# An antibody Fv against a HigA family antidote protein

The target, a HigA family addiction module antidote protein from Alphaproteobacteria: MSMAKPSRPGEMIKNMLDELEITVTAAAKALKVARQTLNNLLNNEGASISPEMALRLEVVLGSTAGNWLRMQANYDEFSIRKNAGKIQKGLKKIDSEAA

The starting Fv: VH: EVQLVQSGAEVKKPGESLKISCKGSGYIFDDYIIGWVRQMPGKGLEWMGIIWPGDSDIRYSPSFQGQVTISADKSISTAYLQWSSLKASDTAMYYCARLRESGRRLTVTIWGQGTMVTVSS VL: DIQMTQSPSTLSASVGDRVTITCRASQSISNYLAWYQQRPGKAPKLLIYKASTLQSGVPSRFSGSGSGTEFTLTISSLQPDDFATYYCQHQYSSSNYGTFGQGTKVEIK

The two are predicted to dock like this:
């Protein structure tokens, strides 16, 4: 059970672009995506990384596609836990009927 | 060698329209943000809005939303600031600026020379 | 919104003086701060970005320091060309282009 808020992939990408001093426009060109597509990933809290984008990031910025996707999944889980009470209300574990 | 050259000073009356220009040279125009900054007489610097010329994405400062129009013609490396109906309170110096955006950081790297706009009866 | 406050608003100094200008942010901005110089009748010019990185072509008598909410611009030995107004600006792109401080005018004593 993690108490720390995991990083959103878009936030990590912004950190990397700042450290490398690479512009958003240049990064979008290298990723072969529209600037608006990359900008949405970077700045929209609701934007998520696709498997294709994860593969592009693996080549252009590094890490692995798997690490990018796991980072997204960790963020998504942390985010939905805020609504766990509402979403899980009235749900029951399914009982086993094995012999 | 990299420069932003703005159109000349303007003297206008209230109610008139105006379009001022900012031409970039010495760099790939589409790769950088162009912003517009107002400086009222004796006052500081305030952002009006920014444009990405490559895809015409525009963001206005809330104070200027609906008050001006920002546009660009990337075929001639030029950005524009436009009023449909000037007011006396629009009297100010207007700068265009080239911004470099990386991740979270915006830096104004180049400023135009400014365009003085005077609006009086 | 991040507010930027400069102090002093005006200072009088002589050539050769050490000059320090302060900029405060209303919330932490890490090292996301730039300084600009505007000589009378001229456009602003970038001096420092990332709080302490000197822009190419800027004399070494200019230096920046600070992090978080408090930042300083220092001119180690004021020169005649340094009588100008200085502005700080936070550099966060998510705030649509960063807010400028109100300016500090450095005048001849």
């Amino acid at each position: 059970m993690s108490m720390a808020k995991p990083s959103r992939p878009g936030e990590m990408i912004k950190n990397m672009l700042d450290e490398l001093e690479i512009t958003v426009t240049a990064a979008a060109k290298a990723l072969k995506v529209a600037r608006q597509t990359l900008n949405n990933l970077l700045n929209n809290e609701g934007a998520s990384i696709s498997p294709e984008m994860a593969l592009r990031l693996e080549v252009v910025l590094g890490s692995t596609a798997g690490n990018w996707l796991r980072m997204q999944a960790n963020y998504d889980e942390f985010s939905i836990r805020k609504n766990a009470g509402k979403i899980q209300k009235g749900l029951k574990k399914i009982d086993s009927e094995a012999a | 060698e990299v420069q932003l050259v703005q159109s000349g000073a303007e003297v206008k009356k209230p109610g008139e329209s105006l379009k001022i220009s900012c031409k970039g040279s010495g760099y790939i125009f589409d790769d950088y943000i162009i912003g517009w900054v107002r400086q009222m007489p004796g006052k500081g610097l305030e952002w009006m809005g920014i444009i990405w010329p490559g895809d015409s994405d525009i963001r206005y400062s809330p104070s200027f939303q609906g008050q001006v129009t920002i546009s660009a013609d990337k075929s001639i490396s030029t950005a524009y600031l436009q009023w449909s109906s000037l007011k006396a309170s629009d009297t100010a110096m207007y700068y265009c600026a080239r911004l470099r955006e990386s991740g979270r950081r915006l830096t104004v790297t180049i400023w135009g020379q400014g365009t003085m706009v005077t609006v009086s009866s | 919104d991040i507010q930027m406050t400069q102090s002093p608003s005006t200072l009088s100094a002589s050539v050769g003086d050490r000059v320090t200008i302060t900029c405060r942010a209303s919330q932490s901005i890490s090292n996301y701060l730039a300084w600009y110089q505007q000589r009378p009748g001229k456009a602003p010019k970038l001096l420092i970005y990332k709080a302490s990185t000197l822009q190419s072509g800027v004399p070494s008598r200019f230096s920046g320091s600070g992090s978080g909410t408090e930042f300083t611009l220092t001119i180690s030995s004021l020169q005649p060309d340094d009588f100008a107004t200085y502005y700080c600006q936070h550099q966060y792109s998510s705030s649509n282009y960063g807010t400028f401080g109100q300016g500090t005018k450095v005048e001849i004593k």

Numbering is sequential along each chain; binder residues carry a VH or VL label, and unlabelled residues belong to the target. The structures and the effects described were all predicted by computation, with each design judged at its interface and nothing measured.

The site ran from a helix bearing Glu11, Lys14, Asn15, Leu17 and Asp18, through a loop of Glu21, Ile22 and Thr23, into a helical region carrying Val24, Thr25, Ala26, Lys29, Arg35 and Gln36. CDR-H3 lay along the first helix and the loop, with VH Glu101 hydrogen bonded to Val24, backbone to backbone. CDR-H1 met Lys29, CDR-H2 met Arg35, and VL touched Asp18 and Glu21. Each step edited the reference, the best design up to that point, and was compared with it.

## CDR-H2 and Arg35

In step 1, VH Asp57Asn ranked worse than the starting design. The aspartate had formed a salt bridge with Arg35, whereas asparagine held no steady contact, although VH Asp31 gained a backbone hydrogen bond to Thr25. The two side chains are nearly the same shape, so the missing charge was the likely cause.

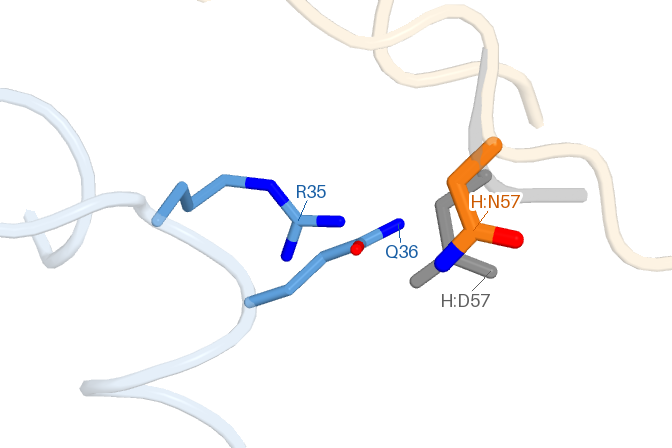
VH Asp57Asn near Arg35 and Gln36, with the old side chain in gray, the new one in orange and target residues in blue. In every panel, a dashed line is a polar contact in that particular model; the text follows the consensus of the predictions, so the two can differ.

Step 2, VH Trp52Asp, scored far below the reference. The tryptophan had rested against Arg35, and without it the complex could not be modelled with confidence. An indole offers arginine a broad, electron-rich face. Another carboxylate, with VH Asp55 and VH Asp57 already paired to that arginine, was apparently no substitute.

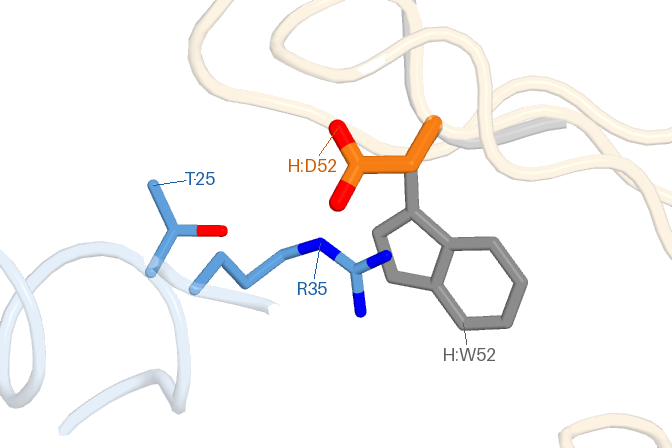
VH Trp52Asp laid onto the earlier design's pose, with Thr25 and Arg35.

## Around Asp18

VL Tyr32Arg, in step 3, decreased predicted affinity. The CDR-L1 tyrosine had both lain against Asp18 and hydrogen bonded to it. Arginine could in principle pair with an aspartate, but this variant had no reliable placement, so its contacts could not be read.

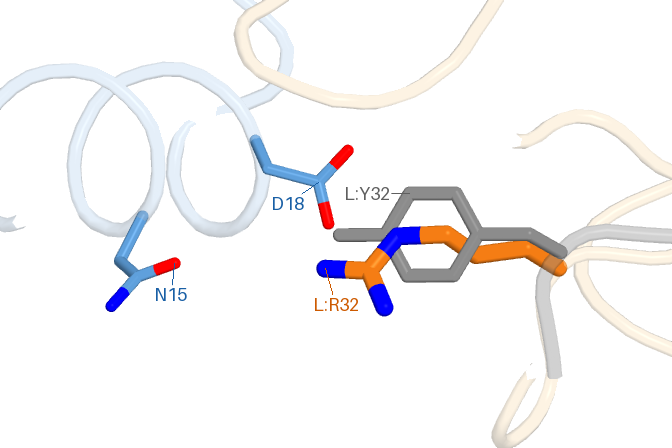
VL Tyr32Arg beside Asn15 and Asp18.

Step 4 made VH Ser102Ile, which was predicted to be harmful. This CDR-H3 serine had hydrogen bonded to Asp18; isoleucine instead leaned on Glu21, Ile22 and Thr23. VH Arg105 gained salt bridges to Asp18 and Glu21, while VH Arg104 lost its backbone bond to Asp18. The added packing seemingly did not repay the lost hydrogen bonds.

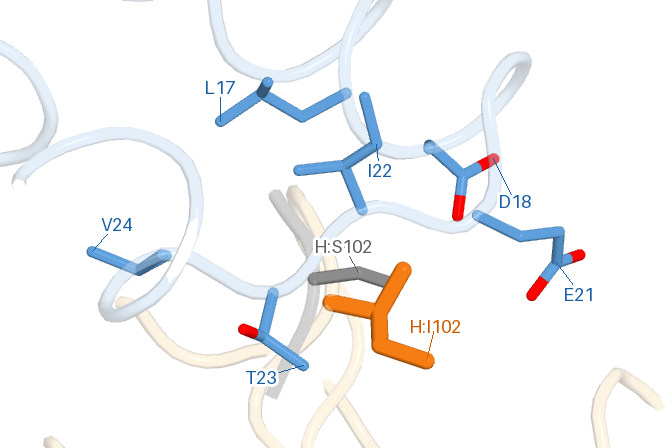
VH Ser102Ile among Leu17, Asp18 and the stretch from Glu21 to Val24.

The pair VH Asp57Ala and VH Ser102Trp ranked far worse in step 5. These edits removed the carboxylate facing Arg35 and the hydroxyl facing Asp18, and the resulting binding mode was uncertain. Tryptophan may have been too large for its place, but the two effects could not be separated.

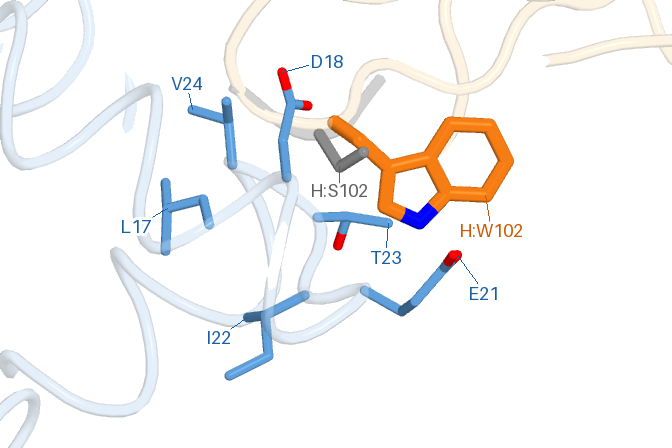
VH Ser102Trp with Leu17, Asp18, Glu21, Ile22, Thr23 and Val24.

In step 6, VH Gly103Ser left predicted affinity about the same and was not kept. Glycine had bonded to Asp18 through its backbone. Serine bonded to the Lys14 backbone and nestled against Lys14 and Leu17. VH Arg105 gained a salt bridge with Asp18, but VH Ser102 and the VH Arg104 backbone lost their bonds to it, so gains and losses appeared to cancel.

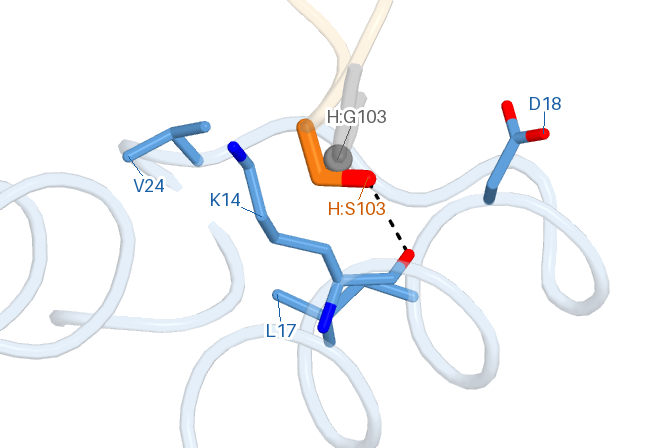
VH Gly103Ser with Lys14, Leu17, Asp18 and Val24.

VL Tyr32Lys scored below the reference in step 7. Where tyrosine had supplied packing and a hydrogen bond, lysine only grazed Asp18. VH Arg105 picked up a bond to the Asp18 backbone and a salt bridge with Glu21, without making up the difference. Taken with step 3, this suggested that a well-placed ring and hydroxyl were worth more here than a flexible positive charge.

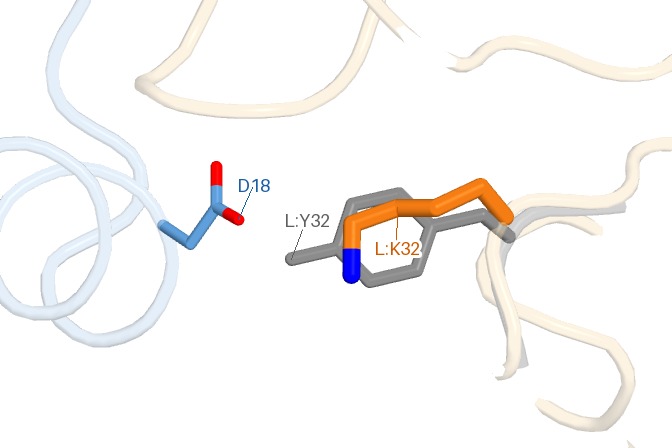
VL Tyr32Lys next to Asp18.

With VH Ser102Thr in step 8, predicted affinity increased, and this design became the reference. Threonine retained the hydrogen bond to Asp18 and added packing against Glu21 and Ile22, while VH Arg105 gained a salt bridge with Glu21. Threonine is branched like isoleucine but keeps the hydroxyl of serine, which probably let it fill the space without sacrificing the polar contact.

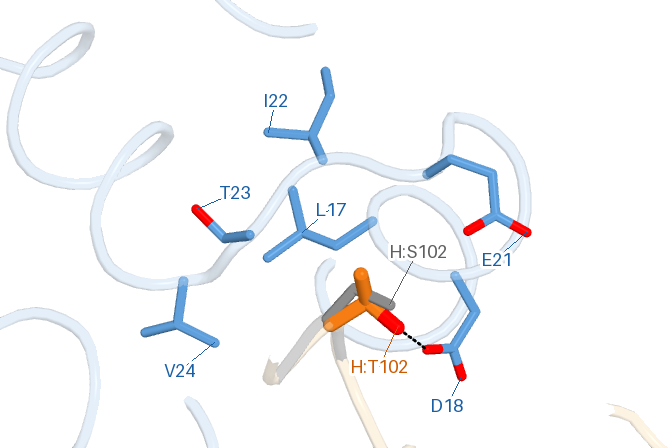
VH Ser102Thr beside Leu17, Asp18 and the segment from Glu21 to Val24.

## Across the heavy-chain loops and CDR-L3

Step 9 combined VH Asp31Asn with VH Asp57Ser and was predicted to destabilize the complex. In CDR-H1, the salt bridge to Lys29 became a neutral hydrogen bond. VH Ser57 bonded to Arg35 and Gln36, replacing the aspartate's salt bridge and packing with Arg35. Neutral partners seemed to serve these basic residues less well, though the cost could not be divided between the edits.

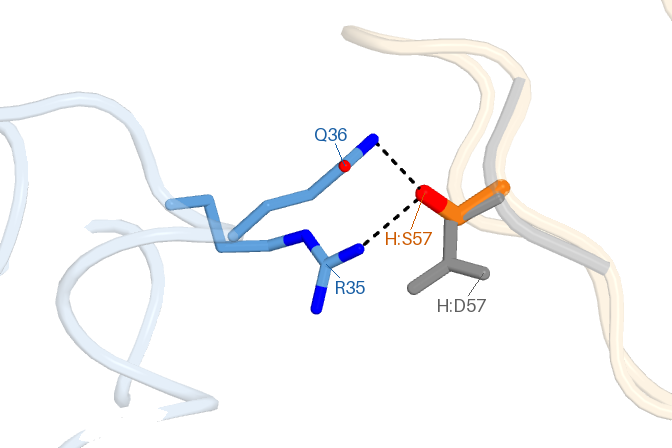
VH Asp57Ser facing Arg35 and Gln36.

Together, VH Arg100Tyr and VH Arg104Gln ranked worse in step 10. In the reference, VH Arg100 had a salt bridge and a hydrogen bond to Glu21, the latter with its backbone; tyrosine preserved only the packing on Thr23. VH Gln104 kept the bond to Asn15 and its backbone bond to Asp18. It lost the Glu11 salt bridge and the packing on Lys14, while relieving the close approach of like charges there. Either edit could have been responsible.

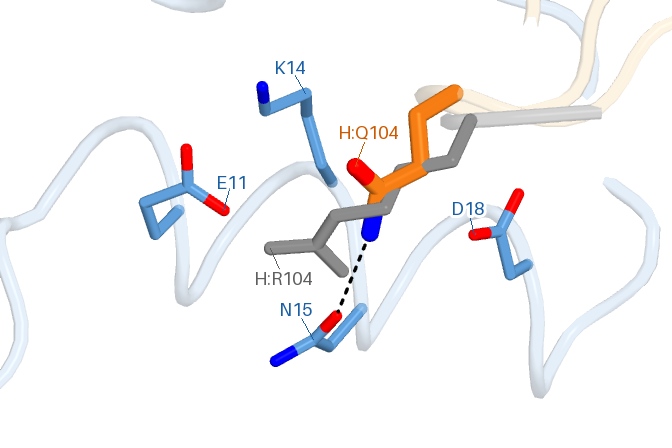
VH Arg104Gln along Glu11, Lys14, Asn15 and Asp18.

Predicted affinity decreased sharply in step 11, with VH Asp31Tyr and VH Arg104Ser. Tyrosine lay against Ala26 and Lys29 but could not form the salt bridge. Serine bonded to Asp18 through both side chain and backbone, yet no longer reached Glu11, Lys14 or Asn15. Weakening both ends of the interface at once may explain the size of the drop.

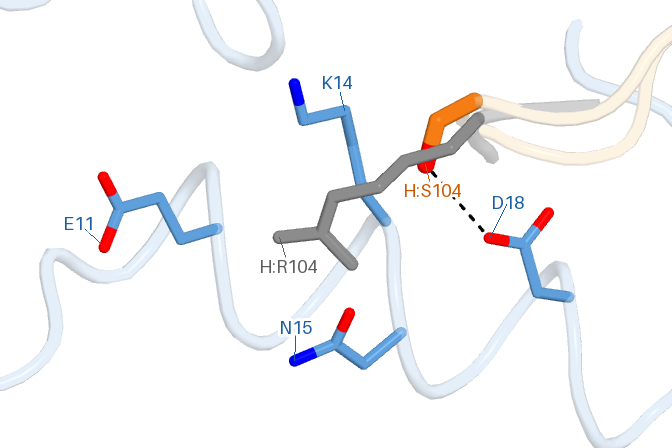
VH Arg104Ser with Glu11, Lys14, Asn15 and Asp18.

VL Ser94Pro, in step 12, was predicted to be harmless but no improvement, and the reference stood. The CDR-L3 serine had no lasting contact, and proline merely brushed Asn43, while VH Thr102 added packing on Thr23. The position appeared too peripheral to matter much.

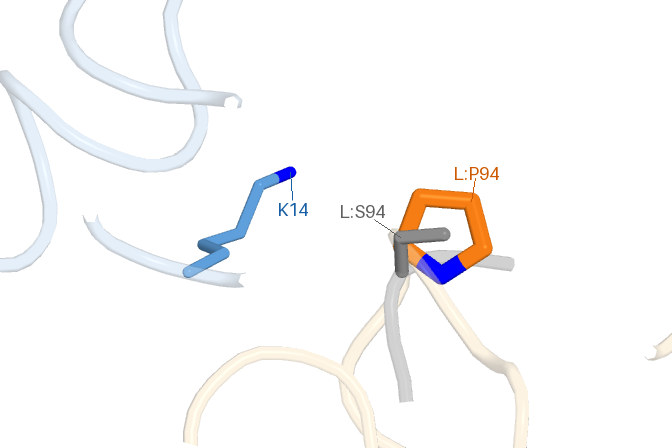
VL Ser94Pro, shown with Lys14.

Step 13 paired VH Arg100Tyr with VH Gly103Arg and scored far below the reference. The original residues had engaged Glu21, Thr23 and Asp18, and the variant found no dependable orientation on the target. VH position 103 had tolerated serine, but arginine may have been crowded there or repelled by Lys14. That remained a guess, since neither edit was tried alone.

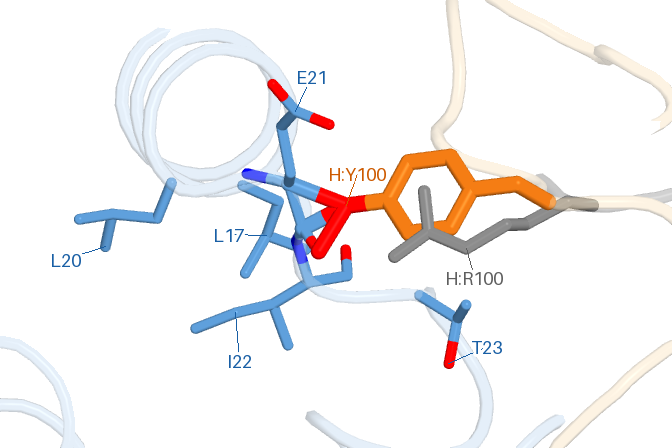
VH Arg100Tyr near Leu17, Leu20, Glu21, Ile22 and Thr23.

In step 14, VH Asp31Gly was predicted to be harmful. The salt bridge with Lys29 disappeared, leaving only a faint touch on Thr25, though VH Thr102 gained packing on Thr23. As a single edit, this was the clearest sign that the acidic side chain contributed, consistent with steps 9 and 11.

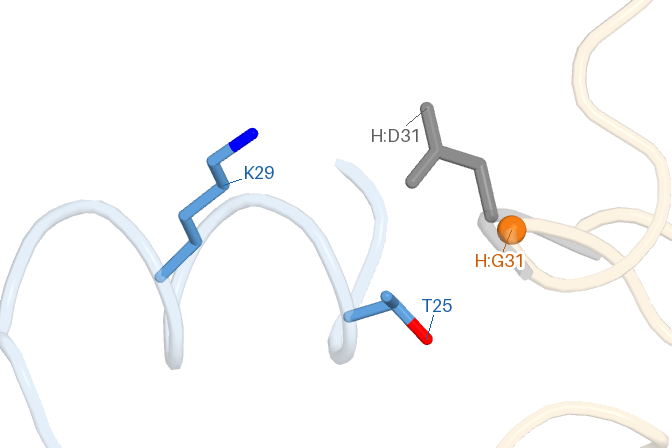
VH Asp31Gly with Thr25 and Lys29.

## CDR-L3, CDR-H1 and the rim of the site

VL Gln91Glu ranked better in step 15 and was carried forward. Neither side chain at this CDR-L3 position made steady contact with the target. Elsewhere, the VH Asp31 backbone gained a bond to Thr23, and VH Tyr32 settled against that same residue. VH Arg100 lost its Thr23 packing and its bond to the Glu21 backbone, and VH Arg105 lost its Glu21 salt bridge. The effect was presumably indirect, and the contacts did not explain it.

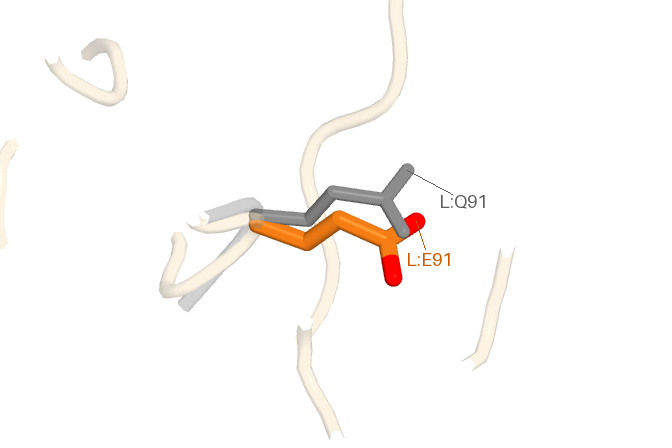
VL Gln91Glu, with no target residue close enough to be drawn.

Step 16, VH Asp31Glu with VH Arg104Phe, scored level with the reference and was set aside. Glutamate preserved the Lys29 salt bridge and the Thr23 and Ala26 contacts, and also packed against Lys29. Phenylalanine gave up the polar contacts to Glu11 and Asn15, but covered Lys14, Asn15 and Asp18, kept the backbone bond to Asp18 and removed the like-charge pairing. VH Asp30 gained a salt bridge with Lys29, and VH Arg105 packed against Asp18. Ring packing may have replaced what arginine offered, or the other gains may have masked a loss.

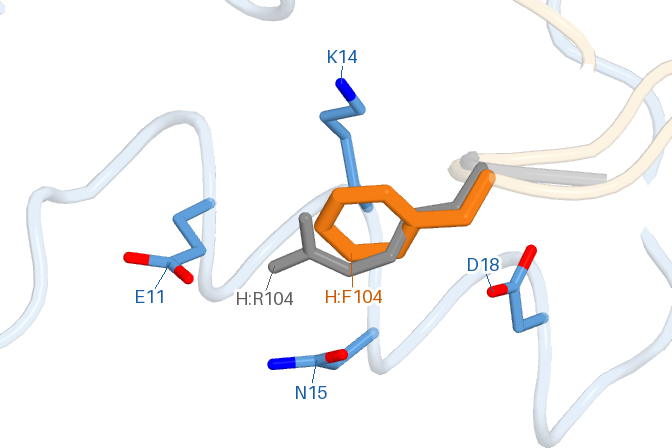
VH Arg104Phe with Glu11, Lys14, Asn15 and Asp18.

In step 17, VH Arg59Lys and VH Arg105Leu were together predicted to stabilize the complex, giving a new reference. In CDR-H2, VH Arg59 had only skimmed Gln36, and lysine made no steady contact. VH Leu105 packed against Asp18, which the arginine had by then scarcely reached. VH Asp55 gained a hydrogen bond to Gln36, and VH Arg100 and the framework residue VL Tyr49 closed onto Glu21, although VL Lys50 lost its salt bridge there. Closer packing plausibly helped, but neither edit could be credited alone.

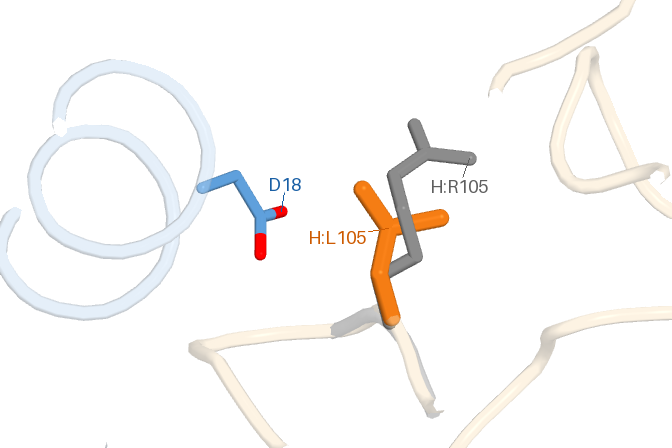
VH Arg105Leu beside Asp18.

## The whole interface

The best design overall came from step 17 and carried VH Arg59Lys, VH Ser102Thr, VH Arg105Leu and VL Gln91Glu. It ranked far better than the start, and its interface was predicted with confidence.

Its sequence: VH: EVQLVQSGAEVKKPGESLKISCKGSGYIFDDYIIGWVRQMPGKGLEWMGIIWPGDSDIKYSPSFQGQVTISADKSISTAYLQWSSLKASDTAMYYCARLRETGRLLTVTIWGQGTMVTVSS VL: DIQMTQSPSTLSASVGDRVTITCRASQSISNYLAWYQQRPGKAPKLLIYKASTLQSGVPSRFSGSGSGTEFTLTISSLQPDDFATYYCQHEYSSSNYGTFGQGTKVEIK

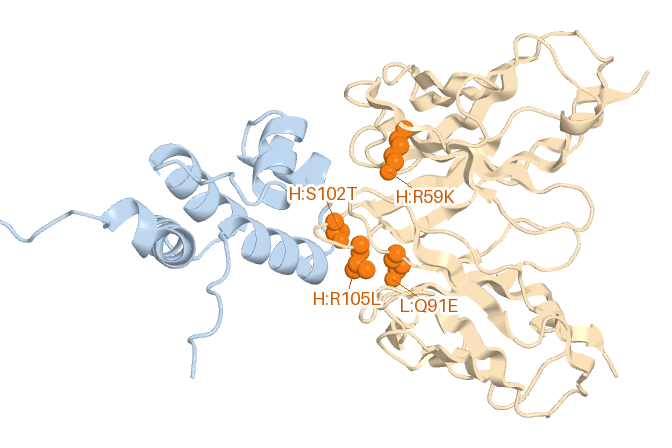
The whole final complex, with the target in pale blue, the binder in pale orange and side chains that differ from the start as orange spheres.

On the basic side of the site, the predictions favored carboxylates: VH Asp31 for Lys29, with glutamate a plausible alternative, and VH Asp57 for Arg35, alongside VH Asp55 and the aromatic face of VH Trp52.

Around Asp18 and Glu21, they favored hydrogen bonds backed by close packing. VH position 102 did best with the small, branched, hydroxyl-bearing threonine, and VH position 103 accepted glycine or serine. VH Arg100 paired with Glu21, and VH Glu101 held Val24 through the backbone. VH position 104 seemed to need a large side chain lying along Lys14, either arginine or possibly phenylalanine. VL Glu91 helped without touching the target, and VH Leu105 with VH Lys59 helped as a pair. Tyrosine was preferred at VL position 32, although it was not among the final design's contacts.

The predictions argued against neutralizing VH Asp31 or VH Asp57, trading VH Trp52 for an acid, or putting a bulky hydrophobe at VH position 102. They also disfavored a basic residue at VL position 32, even with an acidic target residue close by.